Student: The target is a sigma-70 family RNA polymerase sigma factor from an Actinomycetes bacterium, possibly just one domain: MYRETRQSLLAYLMRRTGSTDDAADLLSEVYLVAWRRMRHVPADEGARLWLFGVARRLLANQRRRARTAADLAVALERSLVSHDPSAQSGIAAGEVAAALRELAPADRELLMLSGWEGLTPAEIGIVVGRPAPLVRVRLHRARARLRAKLDERVSAPGGEHPVAPRPSLEQP

The starting nanobody, numbered sequentially along its chain, is: QVQLVETGGGLVQPGGSLRLSCTASGFTFRLNEMTWYRQAPGKQRELVAVISASGRSTNYTDSVRGRFTISRDNTKNMVYLQMNSLKPEDTAVYYCNVFFDSSWGQGTQVTVSS

This is the structural model for those sequences.
């Protein structure tokens, strides 16, 4: 459990930070928090989701102190390029990143949690502290908004489709 | 394979100081948090200190806070534990490790007695 969860948390943090070193440092902070609060760590799958919740809160704290919207945009683009298992999509990675940047931060996070972290709406609800039915509604709306943004960009003169990673464009 | 070699233990009087060193290999050292544990005779191994991958963040068990300092050198793949104001209850075998690994080195004995 520890090794698999660590890899998932590192990927989560790498997709949302500006460097591997920053992601590794935040991951270290997640486990320092877990050590301080060992008696509050749930068993089994609850532990994994609890650690994601810690990671999310630590990212939010870091962003309030130091990060700008531009830094987030760079991290988002790097995540799409660096962790793209292949370039088989008909949509350019840059266009997906640009479309995601235009969404509200909460919508973008839900799409990433679903599409890249592979979390179900119930699991997302635990991580973000919201009821699963609300997550389902918001995720559905976020998918529609992303699709609309992508349609606008693909229709523009000179638009092109190299392959791109798959955020959560599809319903569960 | 993870390999951990602890050095720097010894016999010291109460109030004295020691600096422990740990050489680590078999994993990407700079991307992993490092820890010190200790095991006193007849007791379970306990976590003493943790340092983040970059070395920017540390934490300690309450009984050593303010007296022990964990540090690291990512160019040499080494982690250190500076132990000041040593007390008889600090007597133990000290081990370094990385959170994900269950393998242990031989450790280094620290004995604090008059």
């Amino acid at each position: 459990m520890y090794r698999e969860t660590r890899q998932s948390l590192l990927a989560y943090l790498m997709r949302r930070t500006g460097s591997t070193d920053d992601a590794a440092d935040l991951l270290s902070e997640v486990y320092l928090v877990a050590w301080r609060r060992m008696r509050h760590v749930p068993a089994d799958e609850g532990a994994r989701l609890w650690l994601f919740g810690v990671a999310r809160r630590l990212l939010a704290n870091q962003r309030r102190r130091a990060r700008t919207a531009a830094d987030l945009a760079v991290a988002l683009e790097r995540s799409l390029v660096s962790h793209d298992p292949s370039a088989q999509s008909g949509i350019a990675a840059g266009e997906v990143a640009a479309a995601l940047r235009e969404l509200a931060p909460a919508d973008r996070e839900l799409l990433m949690l679903s599409g890249w972290e592979g979390l179900t709406p119930a699991e997302i609800g635990i991580v973000v502290g919201r009821p699963a039915p609300l997550v389902r509604v918001r995720l559905h709306r976020a998918r529609a908004r992303l699709r609309a943004k992508l349609d606008e960009r693909v229709s523009a003169p000179g638009g092109e489709h190299p392959v791109a990673p798959r955020p959560s464009l599809e319903q569960p | 394979q993870v390999q951990l070699v602890e050095t720097g233990g010894g016999l010291v009087q109460p109030g004295g100081s020691l600096r422990l060193s740990c050489t680590a290999s078999g994993f990407t050292f700079r991307l992993n948090e490092m820890t010190w544990y200790r095991q006193a005779p007849g007791k379970q191994r306990e976590l003493v200190a943790v340092i983040s991958a970059s070395g920017r963040s540390t934490n300690y068990t309450d009984s050593v806070r303010g007296r022990f300092t964990i540090s690291r050198d990512n160019t040499k793949n080494m982690v250190y534990l500076q132990m000041n104001s040593l007390k008889p209850e600090d007597t133990a075998v000290y081990y370094c490790n990385v959170f994900f690994d269950s393998s242990w080195g031989q450790g280094t004995q620290v004995t604090v007695s008059s």

Tutor: All structures and binding outcomes here are computed predictions, and none has been measured.

Student: With leucine in place of the binder's Phe100, in CDR3, is predicted binding up, down or flat?

Tutor: Flat, so the starting design remains the baseline. Phenylalanine only grazes the target's Tyr2 and Arg3, while leucine rests against Tyr2. The ring seems to contribute little in this pose.

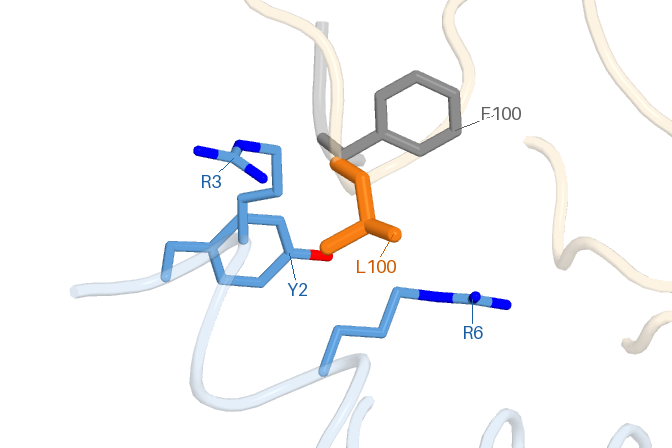
Leucine in place of Phe100 near the target's Tyr2, Arg3 and Arg6, with the old side chain gray, the new one orange and target residues blue. Here and below, any dashes link polar atoms that lie close in one sampled model; the description keeps to bonds found in a majority of the models.

Student: Does the mutant with asparagine in place of Arg30, in CDR1, show enhanced predicted affinity?

Tutor: Yes, greatly enhanced, and it becomes the baseline. Arginine forms a salt bridge with the target's Asp21, whereas asparagine makes no lasting contact, and the nanobody shifts. Its Tyr37 now lies against the target's Trp35, its Ser52 meets Asp25, and its Asn59 hydrogen-bonds to Arg36. Meanwhile, the binder's Leu31 leaves Thr20 and Ala24, and its Val50 leaves Trp35. The salt bridge may have been holding a less favorable pose.

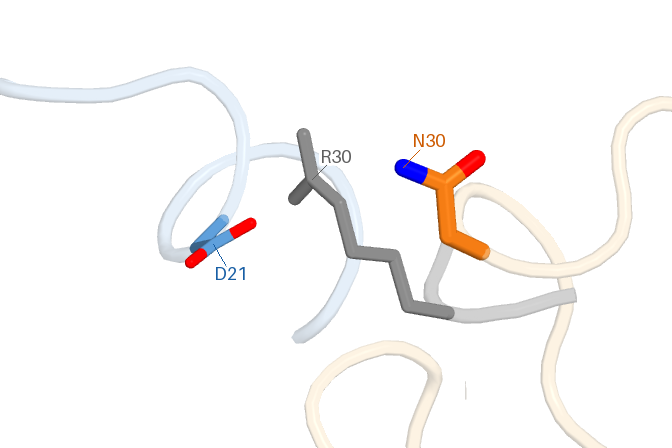
Asparagine in place of Arg30, with the target's Asp21.

Student: Is modelled binding impaired by tyrosine in place of Ser54, in CDR2?

Tutor: Yes, severely. Serine touches the target's Asp21 and hydrogen-bonds to Asp25 through both backbone and side chain. The mutant has no reliable placement, perhaps because a bulky ring puts the hydroxyl too far out to serve the same partner.

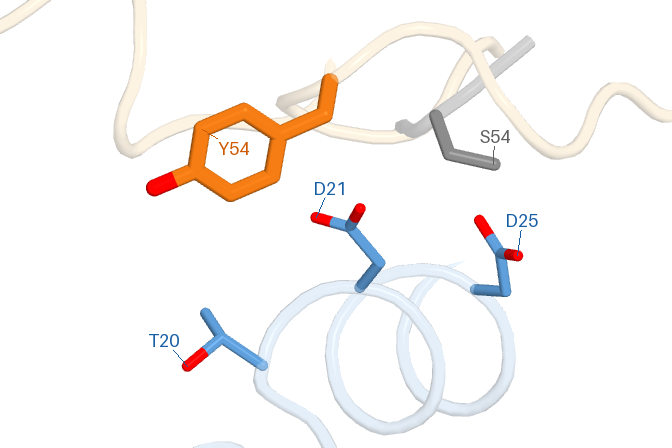
Tyrosine in place of Ser54, with the target's Thr20, Asp21 and Asp25.

Student: With glutamate in place of Asp101, in CDR3, is the nanobody predicted to bind more tightly or more loosely?

Tutor: Far more loosely. Aspartate makes a salt bridge with the target's Arg3, and with glutamate no convincing complex emerges. The charge is unchanged, so side-chain length probably matters.

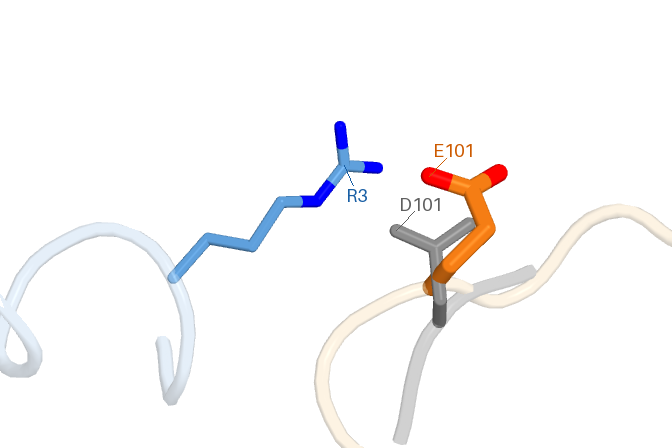
Glutamate in place of Asp101, overlaid on the baseline pose beside the target's Arg3.

Student: Is serine in place of Leu31, in CDR1, expected to enhance or reduce affinity?

Tutor: It is expected to reduce it sharply. Leucine sits against the target's Leu10, and the serine mutant's position is uncertain. A small polar group would be a poor substitute in that hydrophobic contact.

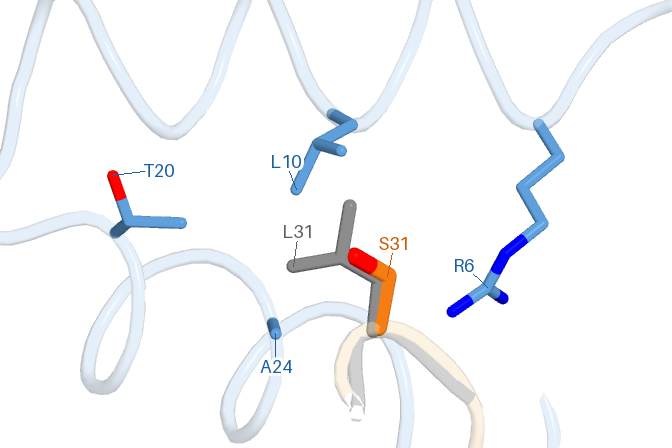
Serine in place of Leu31, overlaid on the baseline pose near the target's Arg6, Leu10, Thr20 and Ala24.

Student: Where does predicted binding go with tyrosine in place of Asn32, also in CDR1?

Tutor: Far down. Asparagine nestles against the target's Arg6 and hydrogen-bonds to it. Tyrosine leaves no dependable pose, which suggests that a large ring cannot stand in for the compact amide.

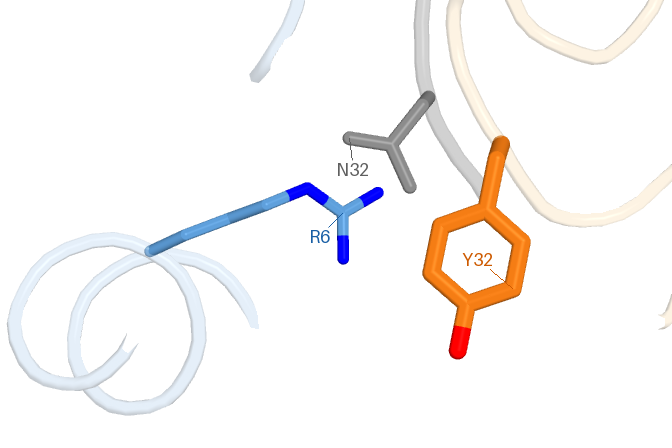
Tyrosine in place of Asn32, with the target's Arg6.

Student: Take glutamate in place of Arg56, in CDR2, together with isoleucine in place of Phe100. Is computed affinity enhanced?

Tutor: No, it is greatly diminished. Arginine forms salt bridges with the target's Asp22 and Asp25 and hydrogen-bonds to the backbone of Asp21. Since the shift in pose, Phe100 lies against the target's Tyr2, Ala34, Trp35 and Met38. The double mutant cannot be placed with confidence. Glutamate could repel the aspartates and isoleucine could fit badly, but this mutant cannot separate the effects.

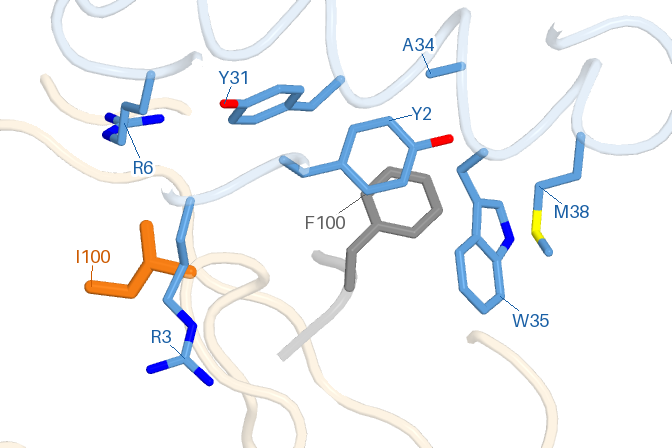
Isoleucine in place of Phe100, overlaid on the baseline pose near target residues including Tyr2, Ala34, Trp35 and Met38.

Student: Does histidine in place of Arg56 impair predicted binding?

Tutor: Yes, heavily, and no trustworthy pose remains. Histidine is shorter and mostly uncharged at neutral pH, so it probably cannot reproduce arginine's salt bridges to the target's acidic patch.

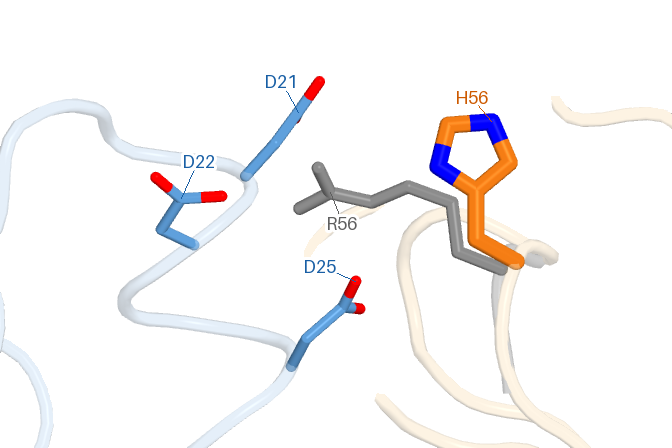
Histidine in place of Arg56, overlaid on the baseline pose near the target's Asp21, Asp22 and Asp25.

Student: Is the mutant with glutamine in place of Phe99, in CDR3, modelled as a tighter or a looser binder?

Tutor: Much looser. Phenylalanine fits against the target's Tyr31, Leu32 and Trp35, while glutamine yields no clear docking arrangement. Burying a polar amide on that hydrophobic surface is likely to be costly.

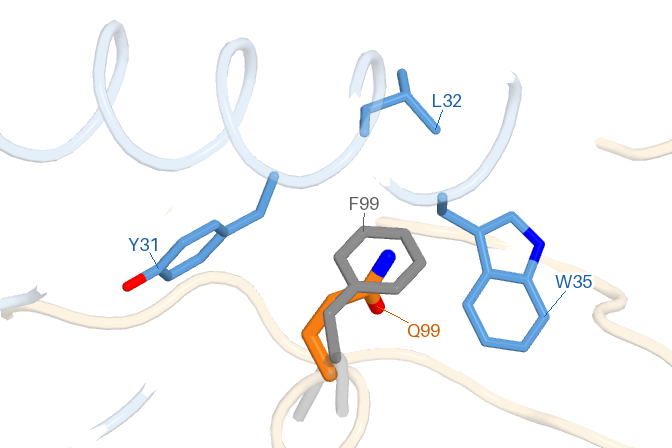
Glutamine in place of Phe99, overlaid on the baseline pose near the target's Tyr31, Leu32 and Trp35.

Student: What effect on affinity is expected from isoleucine in place of Asn32?

Tutor: A large reduction. Isoleucine's side chain cannot hydrogen-bond, and it only brushes the target's Arg6. The binder also loses its Tyr37 contact with Trp35, its Ala53 backbone bond to Asp25, and its Phe99 contact with Leu32. Given the tyrosine result too, Asn32 may help seat the whole interface.

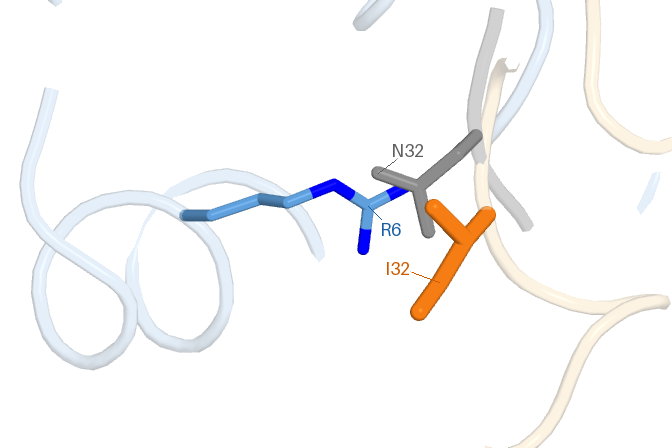
Isoleucine in place of Asn32, with the target's Arg6.

Student: With asparagine in place of Ser52, in CDR2, does predicted binding rise, fall or hold?

Tutor: It falls steeply. Serine sits against the target's Asp25 and hydrogen-bonds to it, but the mutant has no credible pose. Asparagine can also donate hydrogen bonds, so its extra size may be the difficulty.

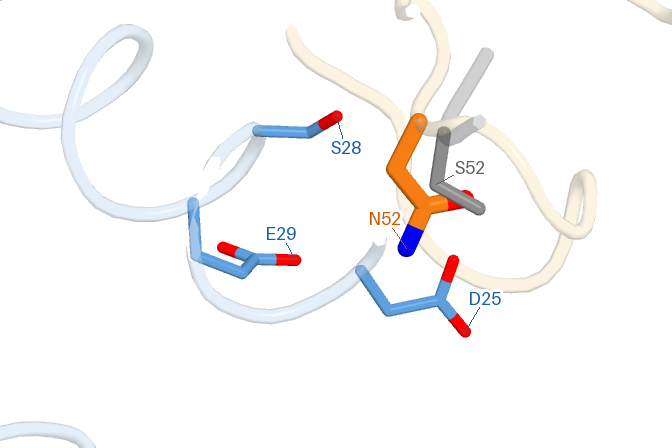
Asparagine in place of Ser52, with the target's Asp25, Ser28 and Glu29.

Student: Does threonine in place of Ser54, together with leucine in place of Phe99, enhance predicted affinity over the baseline?

Tutor: Yes, it does, and this mutant becomes the baseline. Threonine keeps serine's contact with the target's Asp21 and its hydrogen bonds to Asp25, and adds packing against Asp25, plausibly through its methyl group. Leucine keeps the hydrophobic contacts with the target's Tyr31, Leu32 and Trp35, and its backbone gains a hydrogen bond to Arg6. Both preserve the original chemistry, but neither can be credited alone.

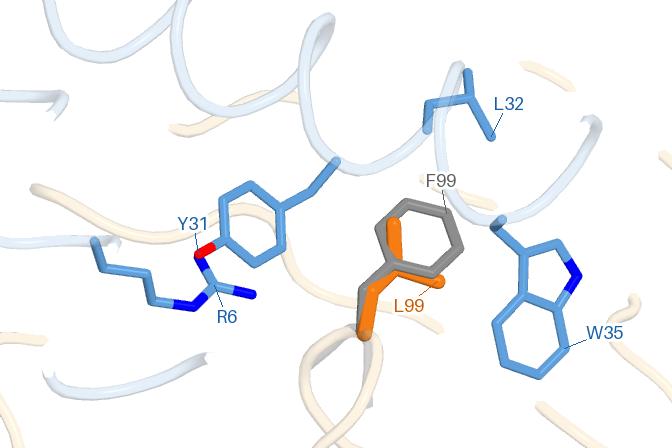
Leucine in place of Phe99, with the target's Arg6, Tyr31, Leu32 and Trp35.

Student: On this baseline, is modelled binding impaired by leucine in place of Phe100?

Tutor: No, it is roughly preserved, and the baseline keeps phenylalanine. Either side chain contacts the target's Tyr2, Tyr31, Ala34, Trp35 and Met38, though the mutant loses the contact between its Tyr37 and Trp35. An aromatic ring appears unnecessary even on this broad hydrophobic patch.

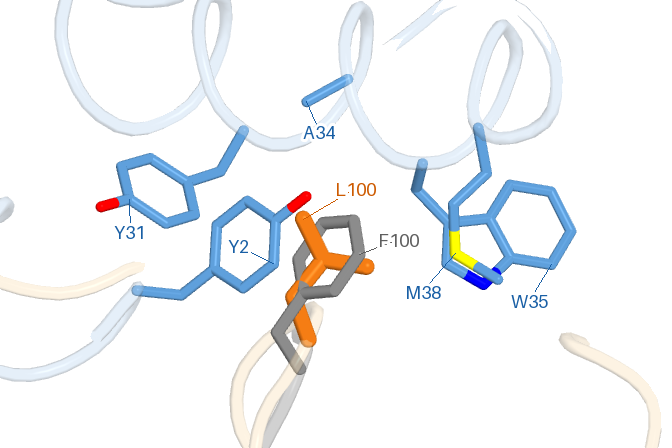
Leucine in place of Phe100, with the target's Tyr2, Tyr31, Ala34, Trp35 and Met38.

Student: With glutamine in place of Ser52 and tryptophan in place of Phe100, is predicted binding tighter or looser?

Tutor: Far looser. The baseline has serine bonded to the target's Asp25 and phenylalanine on the hydrophobic patch, whereas the mutant has no well-defined pose. Both replacements add bulk, so either or both could crowd the interface.

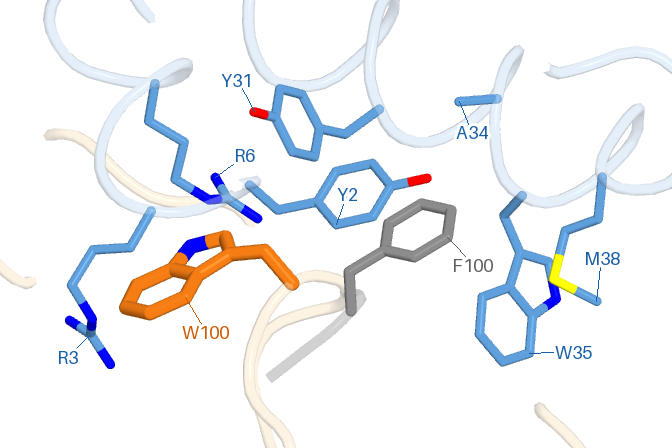
Tryptophan in place of Phe100, overlaid on the baseline pose near target residues including Tyr2, Tyr31, Ala34, Trp35 and Met38.

Student: Is isoleucine in place of Phe100, on its own, expected to enhance or reduce affinity?

Tutor: To reduce it greatly. Phenylalanine's packing around the target's Trp35 gives way to an uncertain pose. Since leucine is tolerated, hydrophobicity alone seems insufficient. Isoleucine branches right beside the backbone, which may spoil the fit or the loop's shape.

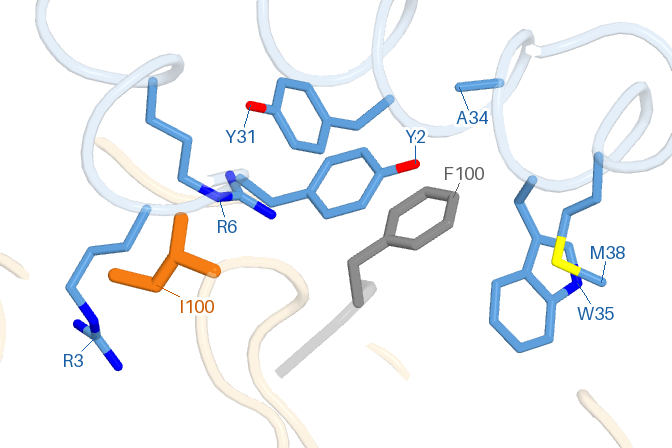
Isoleucine in place of Phe100, overlaid on the baseline pose near target residues including Tyr2, Tyr31, Ala34, Trp35 and Met38.

Student: With serine in place of Ala53, in CDR2, is predicted binding up, down or flat?

Tutor: Down, by a large margin. Alanine touches the target's Ala24, while its backbone hydrogen-bonds to Asp25 and Ser28. The mutant cannot be positioned reliably. Serine could in principle keep those backbone bonds, so the contacts do not fully explain the loss.

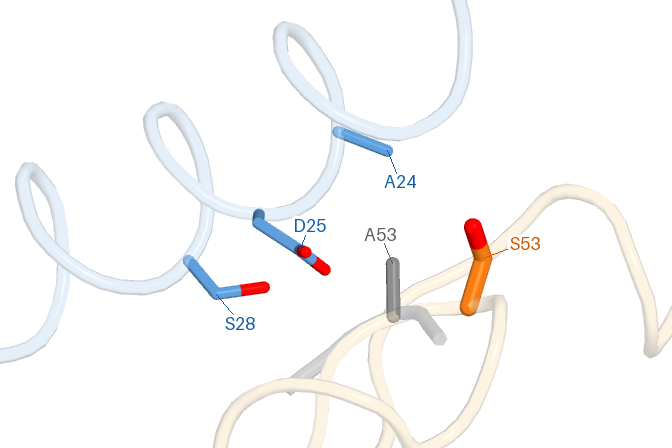
Serine in place of Ala53, with the target's Ala24, Asp25 and Ser28.

Student: Which design comes out best overall?

Tutor: The one carrying Asn30, Thr54 and Leu99. It is predicted to bind far better than the start, with moderate confidence in the modelled interface. Its sequence is: QVQLVETGGGLVQPGGSLRLSCTASGFTFNLNEMTWYRQAPGKQRELVAVISATGRSTNYTDSVRGRFTISRDNTKNMVYLQMNSLKPEDTAVYYCNVLFDSSWGQGTQVTVSS

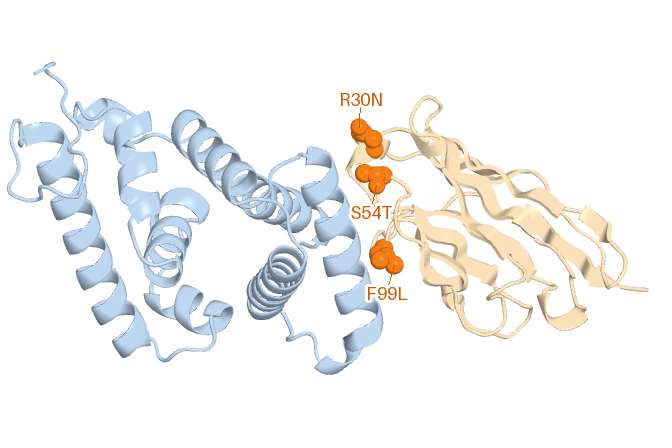
The final complex, with the target pale blue, the binder pale orange and the side chains that differ from the start as orange spheres.

Student: What does this target want from a binder?

Tutor: The predictions favor hydrophobic side chains on the helical surface around the target's Tyr31, Leu32 and Trp35. That means leucine or phenylalanine at binder positions 99 and 100, supported by framework Tyr37 and Leu47.

At the target's acidic patch of Asp21, Asp22 and Asp25, they favor a compact CDR2 with Ser52, Ala53 and a small hydroxyl-bearing residue at 54, alongside the long, positive Arg56. The target's arginines take polar or acidic partners: the binder's Asn32 and Glu33 for Arg6, Asp101 for Arg3, and Asn59 for Arg36.

The predictions disfavor larger residues at binder positions 52 and 53, bulky rings at 32 and 54, and isoleucine at 32 or 100. They also argue against polar replacements at 31 or 99, lengthening Asp101 and giving up the charge at 56. At position 30 they prefer asparagine to arginine, so a salt bridge is worth judging by the whole pose that comes with it.